An exposed stretch of β-strands poses an awkward chemical problem, because a binder must cover its nonpolar side chains while accommodating the polar backbone between them. The site studied here, on holo-[acyl-carrier-protein] synthase from Candidatus Pelagibacterales, consisted mostly of such strands, and the binder was a nanobody. All structures and outcomes were computed by a predictive model, not measured, and real binding may differ.

Target sequence: MRIVGIGVDIIENKRIKNSLKNLKFRKRIYSTKELAQSSLSKNKVGFFSKRFAAKEAFAKALGTGFSGNLNFKDIEIVNDKKGKPYYLKSKKISKIIHKNFNIKKYNCFLSISDEKDYSTAFTIIQSI

Starting nanobody: QVQLVESGGGLVQTGDSLRLSCAASGRLSNIIVMGWFRQAPGKERELVAAIVVALGMSYYADFAKGRFTISRDNAKNMLYLRMSSLKPEDTAVYYCAAITAEKGAKWGNLTNYWGQGTQVTVSS

Modelled complex:
């Protein structure tokens, strides 16, 4: 068992608020599931800022950032029943992790913190 | 090289509290994350909590959230895990970990350092 990837990202909520005005930005960054889930949020800027930070942190943890094969909306964040955010596993993400770290079984851990002005995400990728 | 020494384990009763300590020494400037892992008999080692050294941001496993607190004393190079409301299911060897990135290293170029572990036993 090893920690193979770590990523941290901090984003100013105001930057996301401004970018959200652009429909092309929203569709490029957020998946259809995430866009639908946002309708349930009382704080849409916070909702999107946290996910943006989480996607950035994940890309950093992969060690490659966003490459031509990896898009923001490929990294999906969902919440469990208690509201805890986690990364949705997918075949595409698993293939990238296998390519980058030569591992087939892994865990991804996500912590998101937000304040009035910014959102922060911390990602850990662990081999099993 | 990083050396990690855990202490504070022991035998306690359900509902008790313990504080685990981890003293770090050696080449500490490259540490980006420290954390606690645990391994119960016959199970895989699992993440309990982790902290980003520079920012103090923490992650907690579901079973730890609300009961355990990770913290760090930067001046003393100590990592702590305060465990409260302990249950028999918390019985395990607890390991301190430090994750380093070499200066100039790219993403994913990490080294994991582990302590020897400290036993925590929670009786019913």
């Amino acid at each position: 068992m090893r920690i193979v990837g770590i990523g941290v990202d901090i984003i100013e909520n105001k930057r996301i608020k401004n970018s959200l005005k652009n429909l092309k930005f929203r569709k490029r960054i957020y998946s259809t599931k995430e866009l639908a889930q946002s309708s349930l949020s009382k704080n849409k800027v916070g909702f999107f800022s946290k996910r943006f930070a989480a996607k950035e942190a994940f890309a950093k943890a992969l060690g490659t950032g966003f490459s031509g094969n990896l898009n923001f909306k490929d990294i999906e964040i969902v919440n469990d029943k208690k509201g805890k955010p986690y990364y949705l596993k997918s075949k595409k993400i698993s293939k990238i992790i296998h390519k980058n770290f030569n591992i087939k079984k892994y865990n991804c851990f996500l912590s998101i913190s937000d304040e009035k002005d910014y959102s922060t995400a911390f990602t850990i990728i662990q081999s099993i | 090289q990083v050396q990690l020494v855990e202490s504070g384990g022991g035998l306690v009763q359900t509902g008790d509290s313990l504080r685990l300590s981890c003293a770090a020494s050696g080449r500490l400037s490259n540490i980006i994350v420290m954390g606690w892992f645990r391994q119960a008999p016959g199970k895989e080692r699992e993440l309990v909590a982790a902290i980003v050294v520079a920012l103090g941001m923490s992650y907690y496993a579901d079973f730890a959230k609300g009961r355990f607190t990770i913290s760090r004393d930067n001046a003393k190079n100590m990592l702590y895990l305060r465990m409260s409301s302990l249950k028999p299911e918390d019985t395990a060897v607890y390991y301190c970990a430090a994750i380093t990135a070499e200066k100039g290293a790219k993403w994913g170029n990490l080294t994991n350092y582990w302590g020897q572990g400290t036993q925590v036993t929670v009786s019913s």

Residues are numbered sequentially along each chain, not by an antibody scheme. Initially, the nanobody's CDR2 lay over the target's Phe109, Ser111 and Phe122, while CDR1, CDR3 and part of the framework covered the target's N-terminal segment. Every swap was made in the nanobody and judged against the current lead, at first the starting design.

## Variant 1: Leu110Tyr

In silico, Leu110Tyr lowered affinity for the target. The CDR3 leucine had rested on the target's Gly5 and Ile6. Tyrosine kept these contacts, reached Val4 and hydrogen-bonded to the Ile6 backbone, but the nanobody's Asp62 stopped packing against the target's Lys84. A ring may be hard to fit here without disturbing distant contacts.

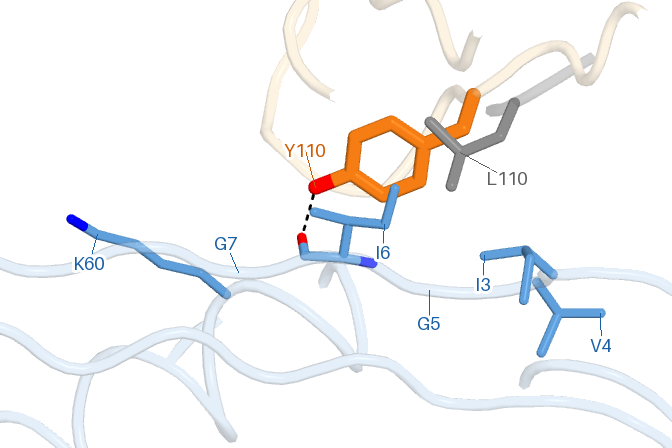
Leu110Tyr near target residues Ile3 to Gly7 and Lys60, with the old side chain gray, the new one orange and the target's residues blue. Throughout, dashed lines are the polar contacts of just the one model drawn; the description keeps to bonds found in a majority of the models.

## Variant 2: Tyr59Trp

Tyr59Trp seemed to hurt predicted binding. This CDR2 tyrosine had covered the target's Phe109, Leu110, Ser111 and Phe122, and tryptophan no longer reached Leu110. The nanobody's Trp114 also left the target's Met1, and its Lys65 approached the like-charged target Lys84. The larger ring perhaps shifted the surrounding fit.

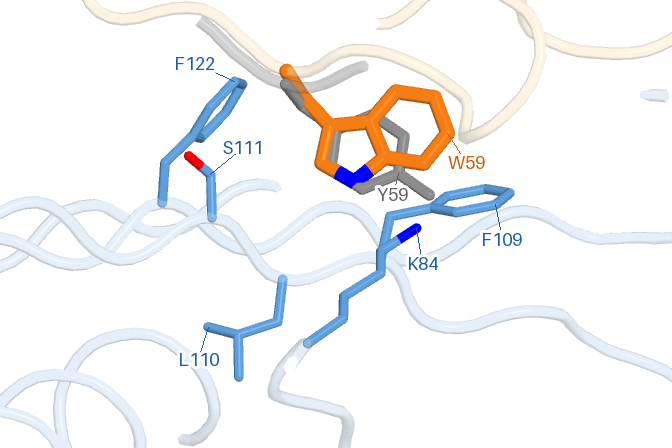
Tyr59Trp with the target's Lys84, Phe109, Leu110, Ser111 and Phe122.

## Variant 3: Tyr59Glu

With Tyr59Glu in place, the modelled nanobody bound less well. Of the tyrosine's target partners, glutamate retained only Phe122, and the nanobody's Asp62 lost its packing on the target's Lys84. A carboxylate is costly to strip of water and probably made a poor cover for this largely nonpolar patch.

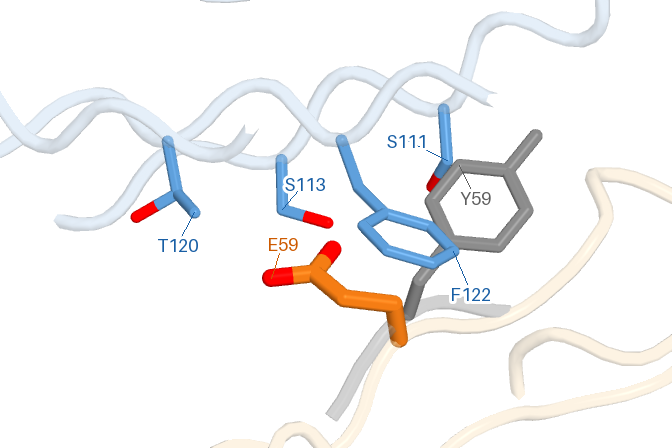
Tyr59Glu with the target's Ser111, Ser113, Thr120 and Phe122, the old binder laid onto the new pose.

## Variant 4: Ala50Phe

As for Ala50Phe, the nanobody ended up with weaker predicted binding. The CDR2 alanine had touched the target's Phe122; phenylalanine added Ile124, and the nanobody's Tyr59 gained a hydrogen bond to the target's Lys84. However, the nanobody's Val33, Val52 and Leu55 lost the target's Ile6, Val8 and Ile10, respectively, suggesting that the ring propped the surfaces apart.

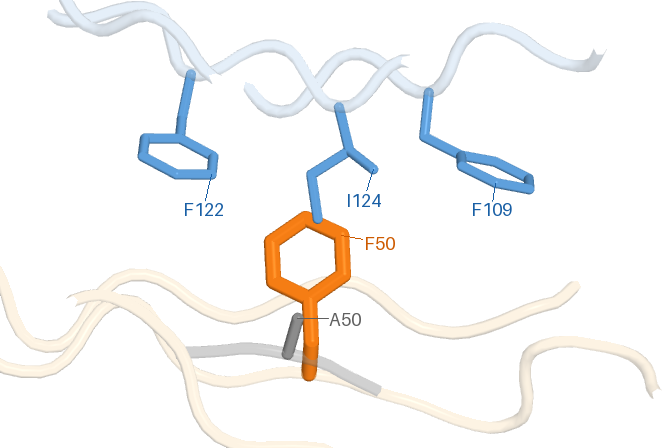
Ala50Phe with the target's Phe109, Phe122 and Ile124.

## Variant 5: Ile32Leu + Tyr59Leu

Once Ile32Leu + Tyr59Leu was introduced, the computed interaction remained about as strong. Position 32 in CDR1 lost its contact with the target's Ile6, whereas Leu59 kept all the tyrosine's partners and added the target's Ile124. Aromaticity thus appeared dispensable at 59, although the two swaps may have offset each other.

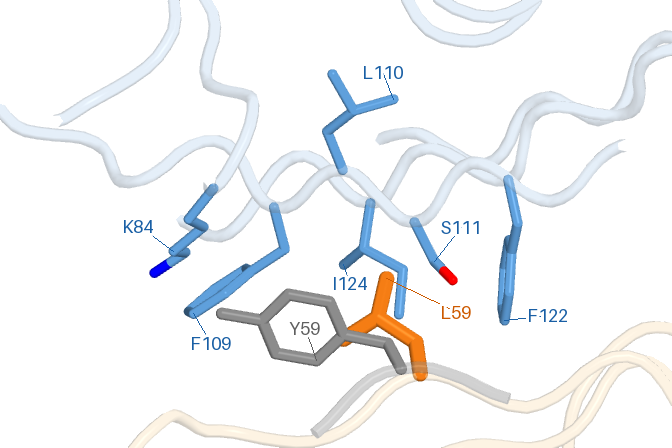
Tyr59Leu with the target's Lys84, Phe109, Leu110, Ser111, Phe122 and Ile124.

## Variant 6: Trp107Leu

In silico, Trp107Leu left affinity essentially unchanged. The CDR3 tryptophan had lain against the target's Lys60 and Gly63, and leucine touched only Gly63. The indole's extra reach apparently contributed little.

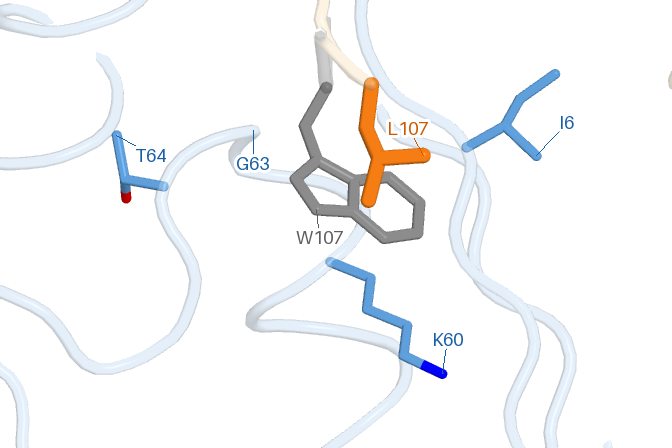
Trp107Leu with the target's Ile6, Lys60, Gly63 and Thr64.

## Variant 7: Leu110Ile

Leu110Ile seemed to matter little for predicted binding. Isoleucine stayed on the target's Gly5 and traded Ile6 for Ile3 and Val4. An aliphatic group of the same size could apparently cover this strand in more than one way. The starting design remained the current lead.

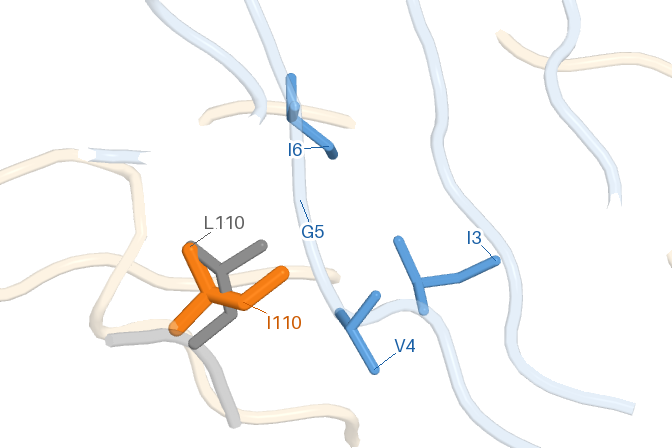
Leu110Ile with the target's Ile3, Val4, Gly5 and Ile6.

## Variant 8: Ile32Phe + Tyr59Thr

Carrying Ile32Phe + Tyr59Thr, the nanobody was predicted to bind far worse. Phe32 still touched the target's Ile6. Thr59 hydrogen-bonded to the target's Ser111 but packed only against Phe122, and the nanobody's Met57 lost the target's Ser111 and Ile112. Reduced nonpolar cover was a plausible cause, though neither swap was tested alone.

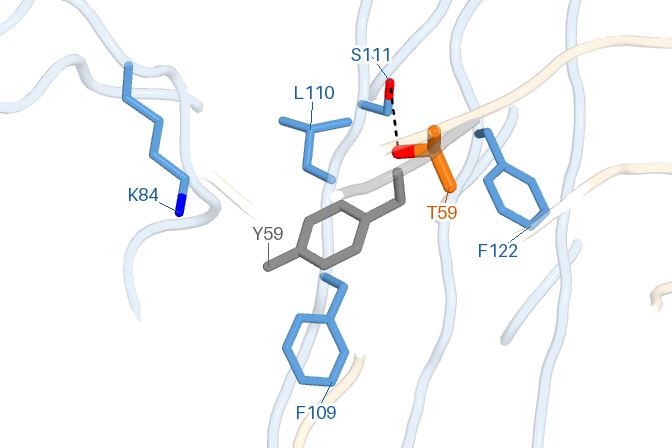
Tyr59Thr with the target's Lys84, Phe109, Leu110, Ser111 and Phe122.

## Variant 9: Ile32Val + Ala50Leu

For Ile32Val + Ala50Leu, computed binding ended up weaker. Val32 no longer reached the target's Ile6. Leu50, like the earlier phenylalanine, extended from the target's Phe122 to Ile124, while the nanobody's Met57 lost the target's Ser111 and Ile112. This was consistent with limited room at 50, but the valine may have contributed.

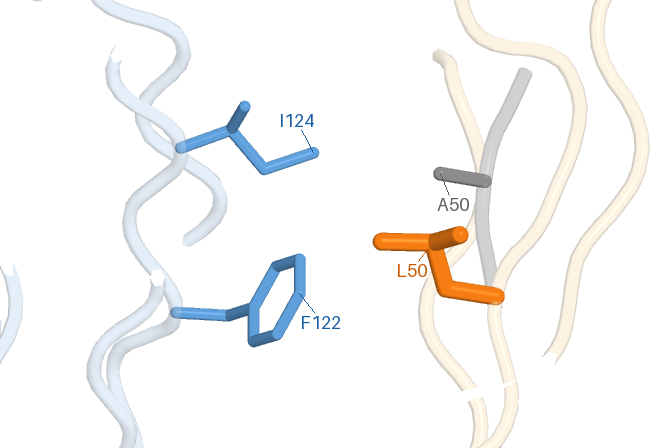
Ala50Leu with the target's Phe122 and Ile124.

## Variant 10: Gly108Ile

Once Gly108Ile was introduced, the modelled interaction weakened. The CDR3 glycine had only grazed the target's Val4, Gly63 and Phe101, and isoleucine made no stable contact. These contacts explained little; a β-branched residue may have disfavored the loop's shape.

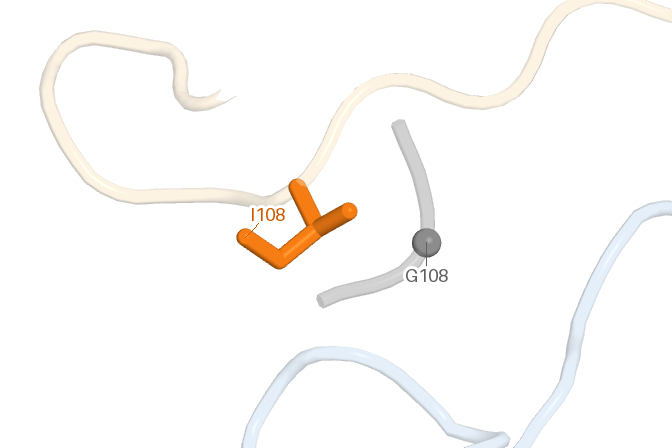
Gly108Ile, with the old binder laid onto the new pose and no target residue close enough to draw.

## Variant 11: Ile99Arg

In silico, Ile99Arg sharply lowered affinity. The CDR3 isoleucine had sat against the target's Ile3 and Ile6, whereas the arginine variant could not be reliably placed on the target. Burying a charge between these hydrocarbon side chains was probably too costly.

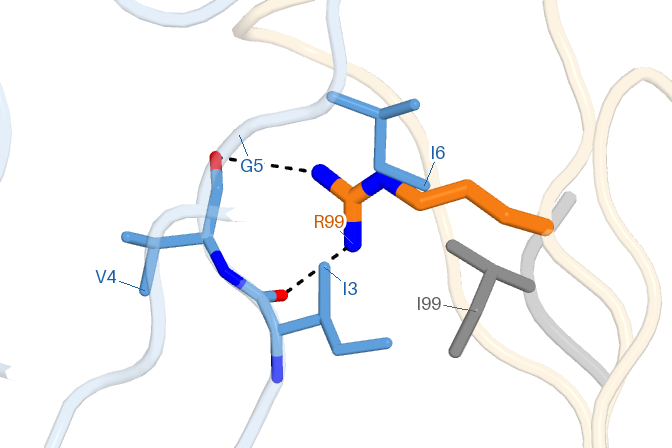
Ile99Arg with the target's Ile3, Val4, Gly5 and Ile6.

## Variant 12: Ser58Asn + Tyr59His

Ser58Asn + Tyr59His seemed to hurt predicted binding severely. Position 58 in CDR2 lost its backbone hydrogen bond to the target's Ser111. His59 bonded to that serine and touched the target's Thr120, Ala121 and Phe122, but left Phe109 and Leu110. The pose shifted, separating the nanobody's Ile32 and Phe37 from the target's Ile6 and Met1. Either swap could have been responsible.

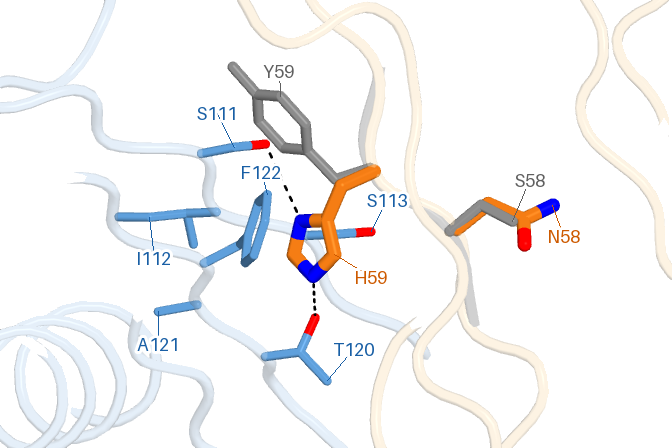
Ser58Asn + Tyr59His with the target's Ser111 to Ser113 and Thr120 to Phe122, the old binder laid onto the new pose.

## Variant 13: Ile99Phe + Asn112Tyr

With Ile99Phe + Asn112Tyr, the nanobody was expected to bind about as well as before. Phe99 preserved the packing on the target's Ile3 and Ile6. Asn112 in CDR3 had packed against Ile3 and hydrogen-bonded to its backbone, whereas tyrosine merely brushed the target's first residues. The pose moved, and gains such as the nanobody's Leu47 meeting the target's Ile124 perhaps balanced CDR1's loss of Ile6.

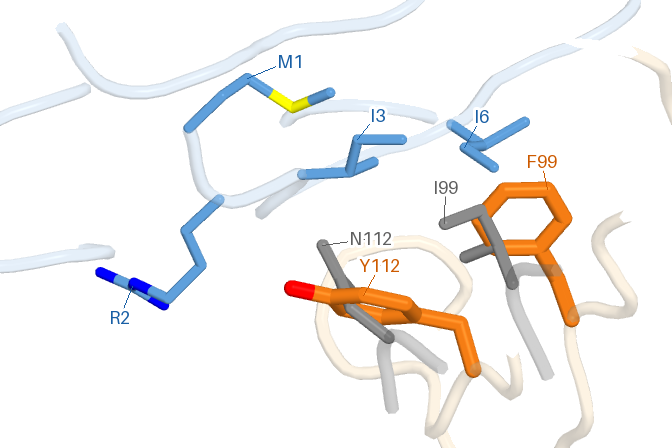
Ile99Phe + Asn112Tyr with the target's Met1, Arg2, Ile3 and Ile6.

## Variant 14: Asn112Ile

As for Asn112Ile, predicted binding ended up far weaker. The asparagine's contacts with the target's Ile3 gave way to no dependable binding geometry at all. Since the tyrosine variant had tolerated losing the hydrogen bond, a branched, wholly nonpolar side chain beside the target's backbone was the likelier difficulty.

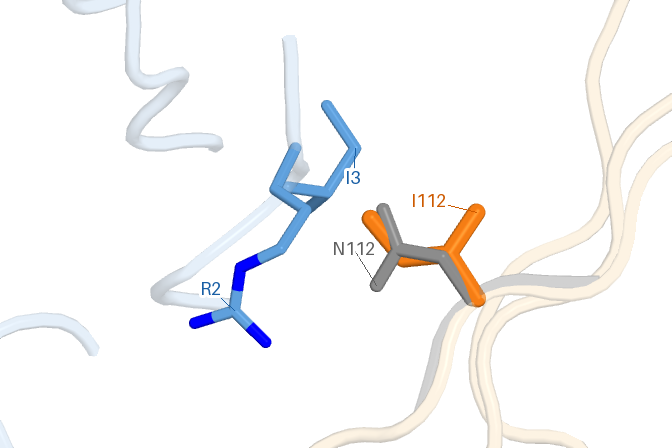
Asn112Ile with the target's Arg2 and Ile3, the variant laid onto the earlier design's pose.

## Variant 15: Asn112Asp

Once Asn112Asp was introduced, the computed interaction strengthened. Aspartate still packed against the target's Ile3, without the backbone hydrogen bond. The nanobody's Glu44 gained a hydrogen bond to the target's Asn107, and its Leu47 and Tyr59 reached the target's Ile124 and Val8, although its Val52 and Met57 lost contacts. A negative charge may have suited the nearby target Arg2, but no salt bridge appeared. This variant became the current lead.

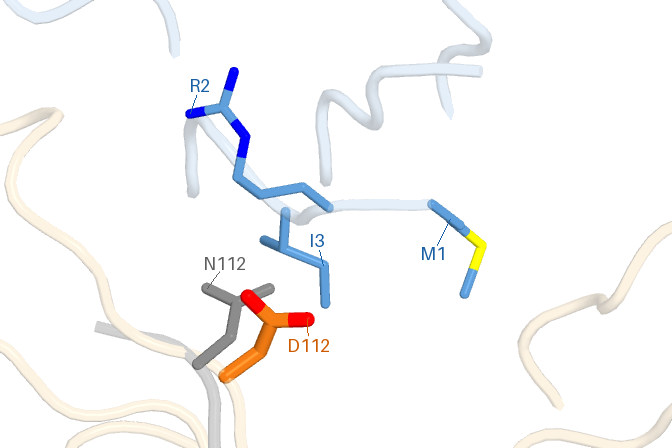
Asn112Asp with the target's Met1, Arg2 and Ile3.

## Variant 16: Val33His + Leu110Arg

In silico, Val33His + Leu110Arg greatly reduced affinity. Val33 in CDR1 had bridged the target's Ile6 and Phe122, and Leu110 had covered Gly5 and Ile6. No credible pose emerged with both replaced. Polar groups probably suited these nonpolar contacts poorly, though their separate effects were unresolved.

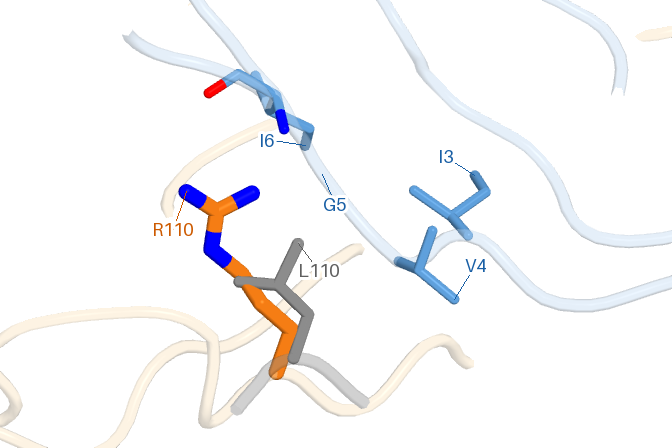
Leu110Arg with the target's Ile3 to Ile6, the variant laid onto the earlier design's pose.

## Variant 17: Val53Ile + Gly108Pro

Val53Ile + Gly108Pro seemed to help predicted binding. Position 53 in CDR2 had no stable target contact before or after, and proline lost the glycine's faint contacts. Nearby, the nanobody's Trp107 gained the target's Thr64, while its Leu110 left the target's Ile6. Proline might have stiffened CDR3 in a useful shape that isoleucine did not favor, but neither swap could be credited alone. Both were carried forward with Asp112 as the current lead.

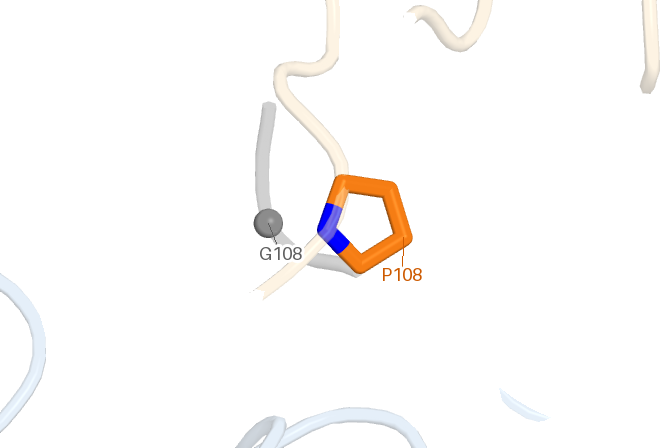
Gly108Pro, with the old binder laid onto the new pose and no target residue close enough to draw.

## Variant 18: Leu110Tyr

With Leu110Tyr in this background, the modelled nanobody bound less well. Leucine had touched only the target's Gly5; tyrosine added Val4 and Ile6, and the nanobody's Asp112 hydrogen-bonded to the target's Ile3 backbone. Yet the framework residues Phe37 and Leu47 lost the target's Ile3 and Ile124. As before, local gains apparently came at a cost elsewhere.

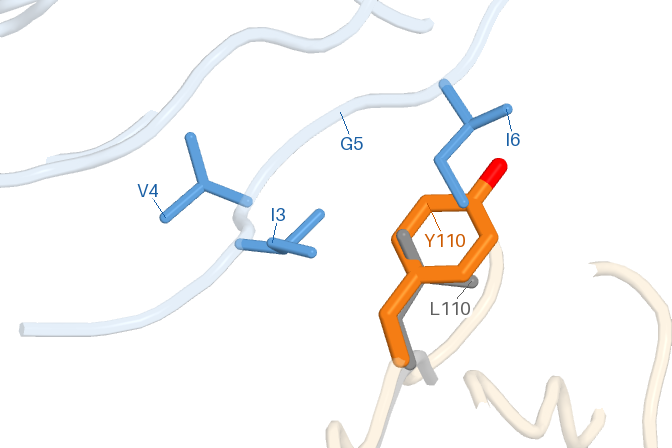
Leu110Tyr with the target's Ile3, Val4, Gly5 and Ile6.

## What the site favored

The best design overall was variant 17, carrying Val53Ile + Gly108Pro + Asn112Asp. It was predicted to bind far better than the start, with moderate confidence in the modelled interface.

Final nanobody: QVQLVESGGGLVQTGDSLRLSCAASGRLSNIIVMGWFRQAPGKERELVAAIVIALGMSYYADFAKGRFTISRDNAKNMLYLRMSSLKPEDTAVYYCAAITAEKGAKWPNLTDYWGQGTQVTVSS

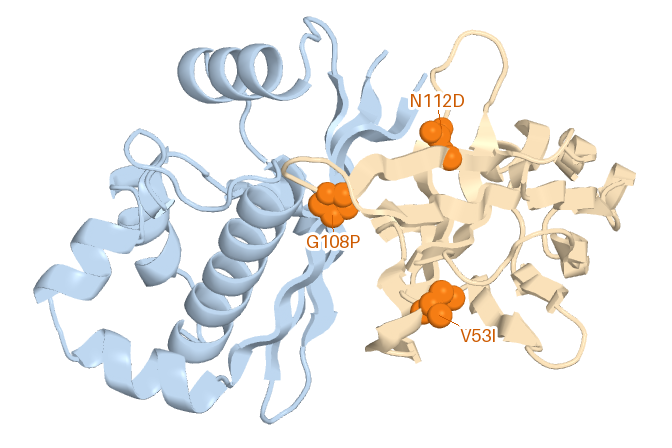
The final complex, with the target pale blue, the binder pale orange and the side chains that differ from the start as orange spheres.

The predictions favored nonpolar cover over the target's Ile3, Gly5, Ile6, Phe109 and Phe122, supplied chiefly by the nanobody's Val33, Phe37, Leu47, Ala50, Tyr59, Ile99 and Leu110. They favored a small residue at nanobody position 50, tyrosine or possibly leucine at 59, a hydrophobic residue at 99, and leucine or isoleucine at 110. Aspartate was preferred at 112, as was Pro108 together with Ile53, while 107 tolerated a smaller side chain.

The predictions argued against charge at nanobody positions 59 and 99, added bulk at 50, tryptophan at 59, tyrosine at 110 and isoleucine at 108 or 112. Judging from paired swaps, they also disfavored polar replacements at 33 and 110 and small polar residues at 59. Above all, they favored preserving the fit across the whole sheet over adding contacts at any single position.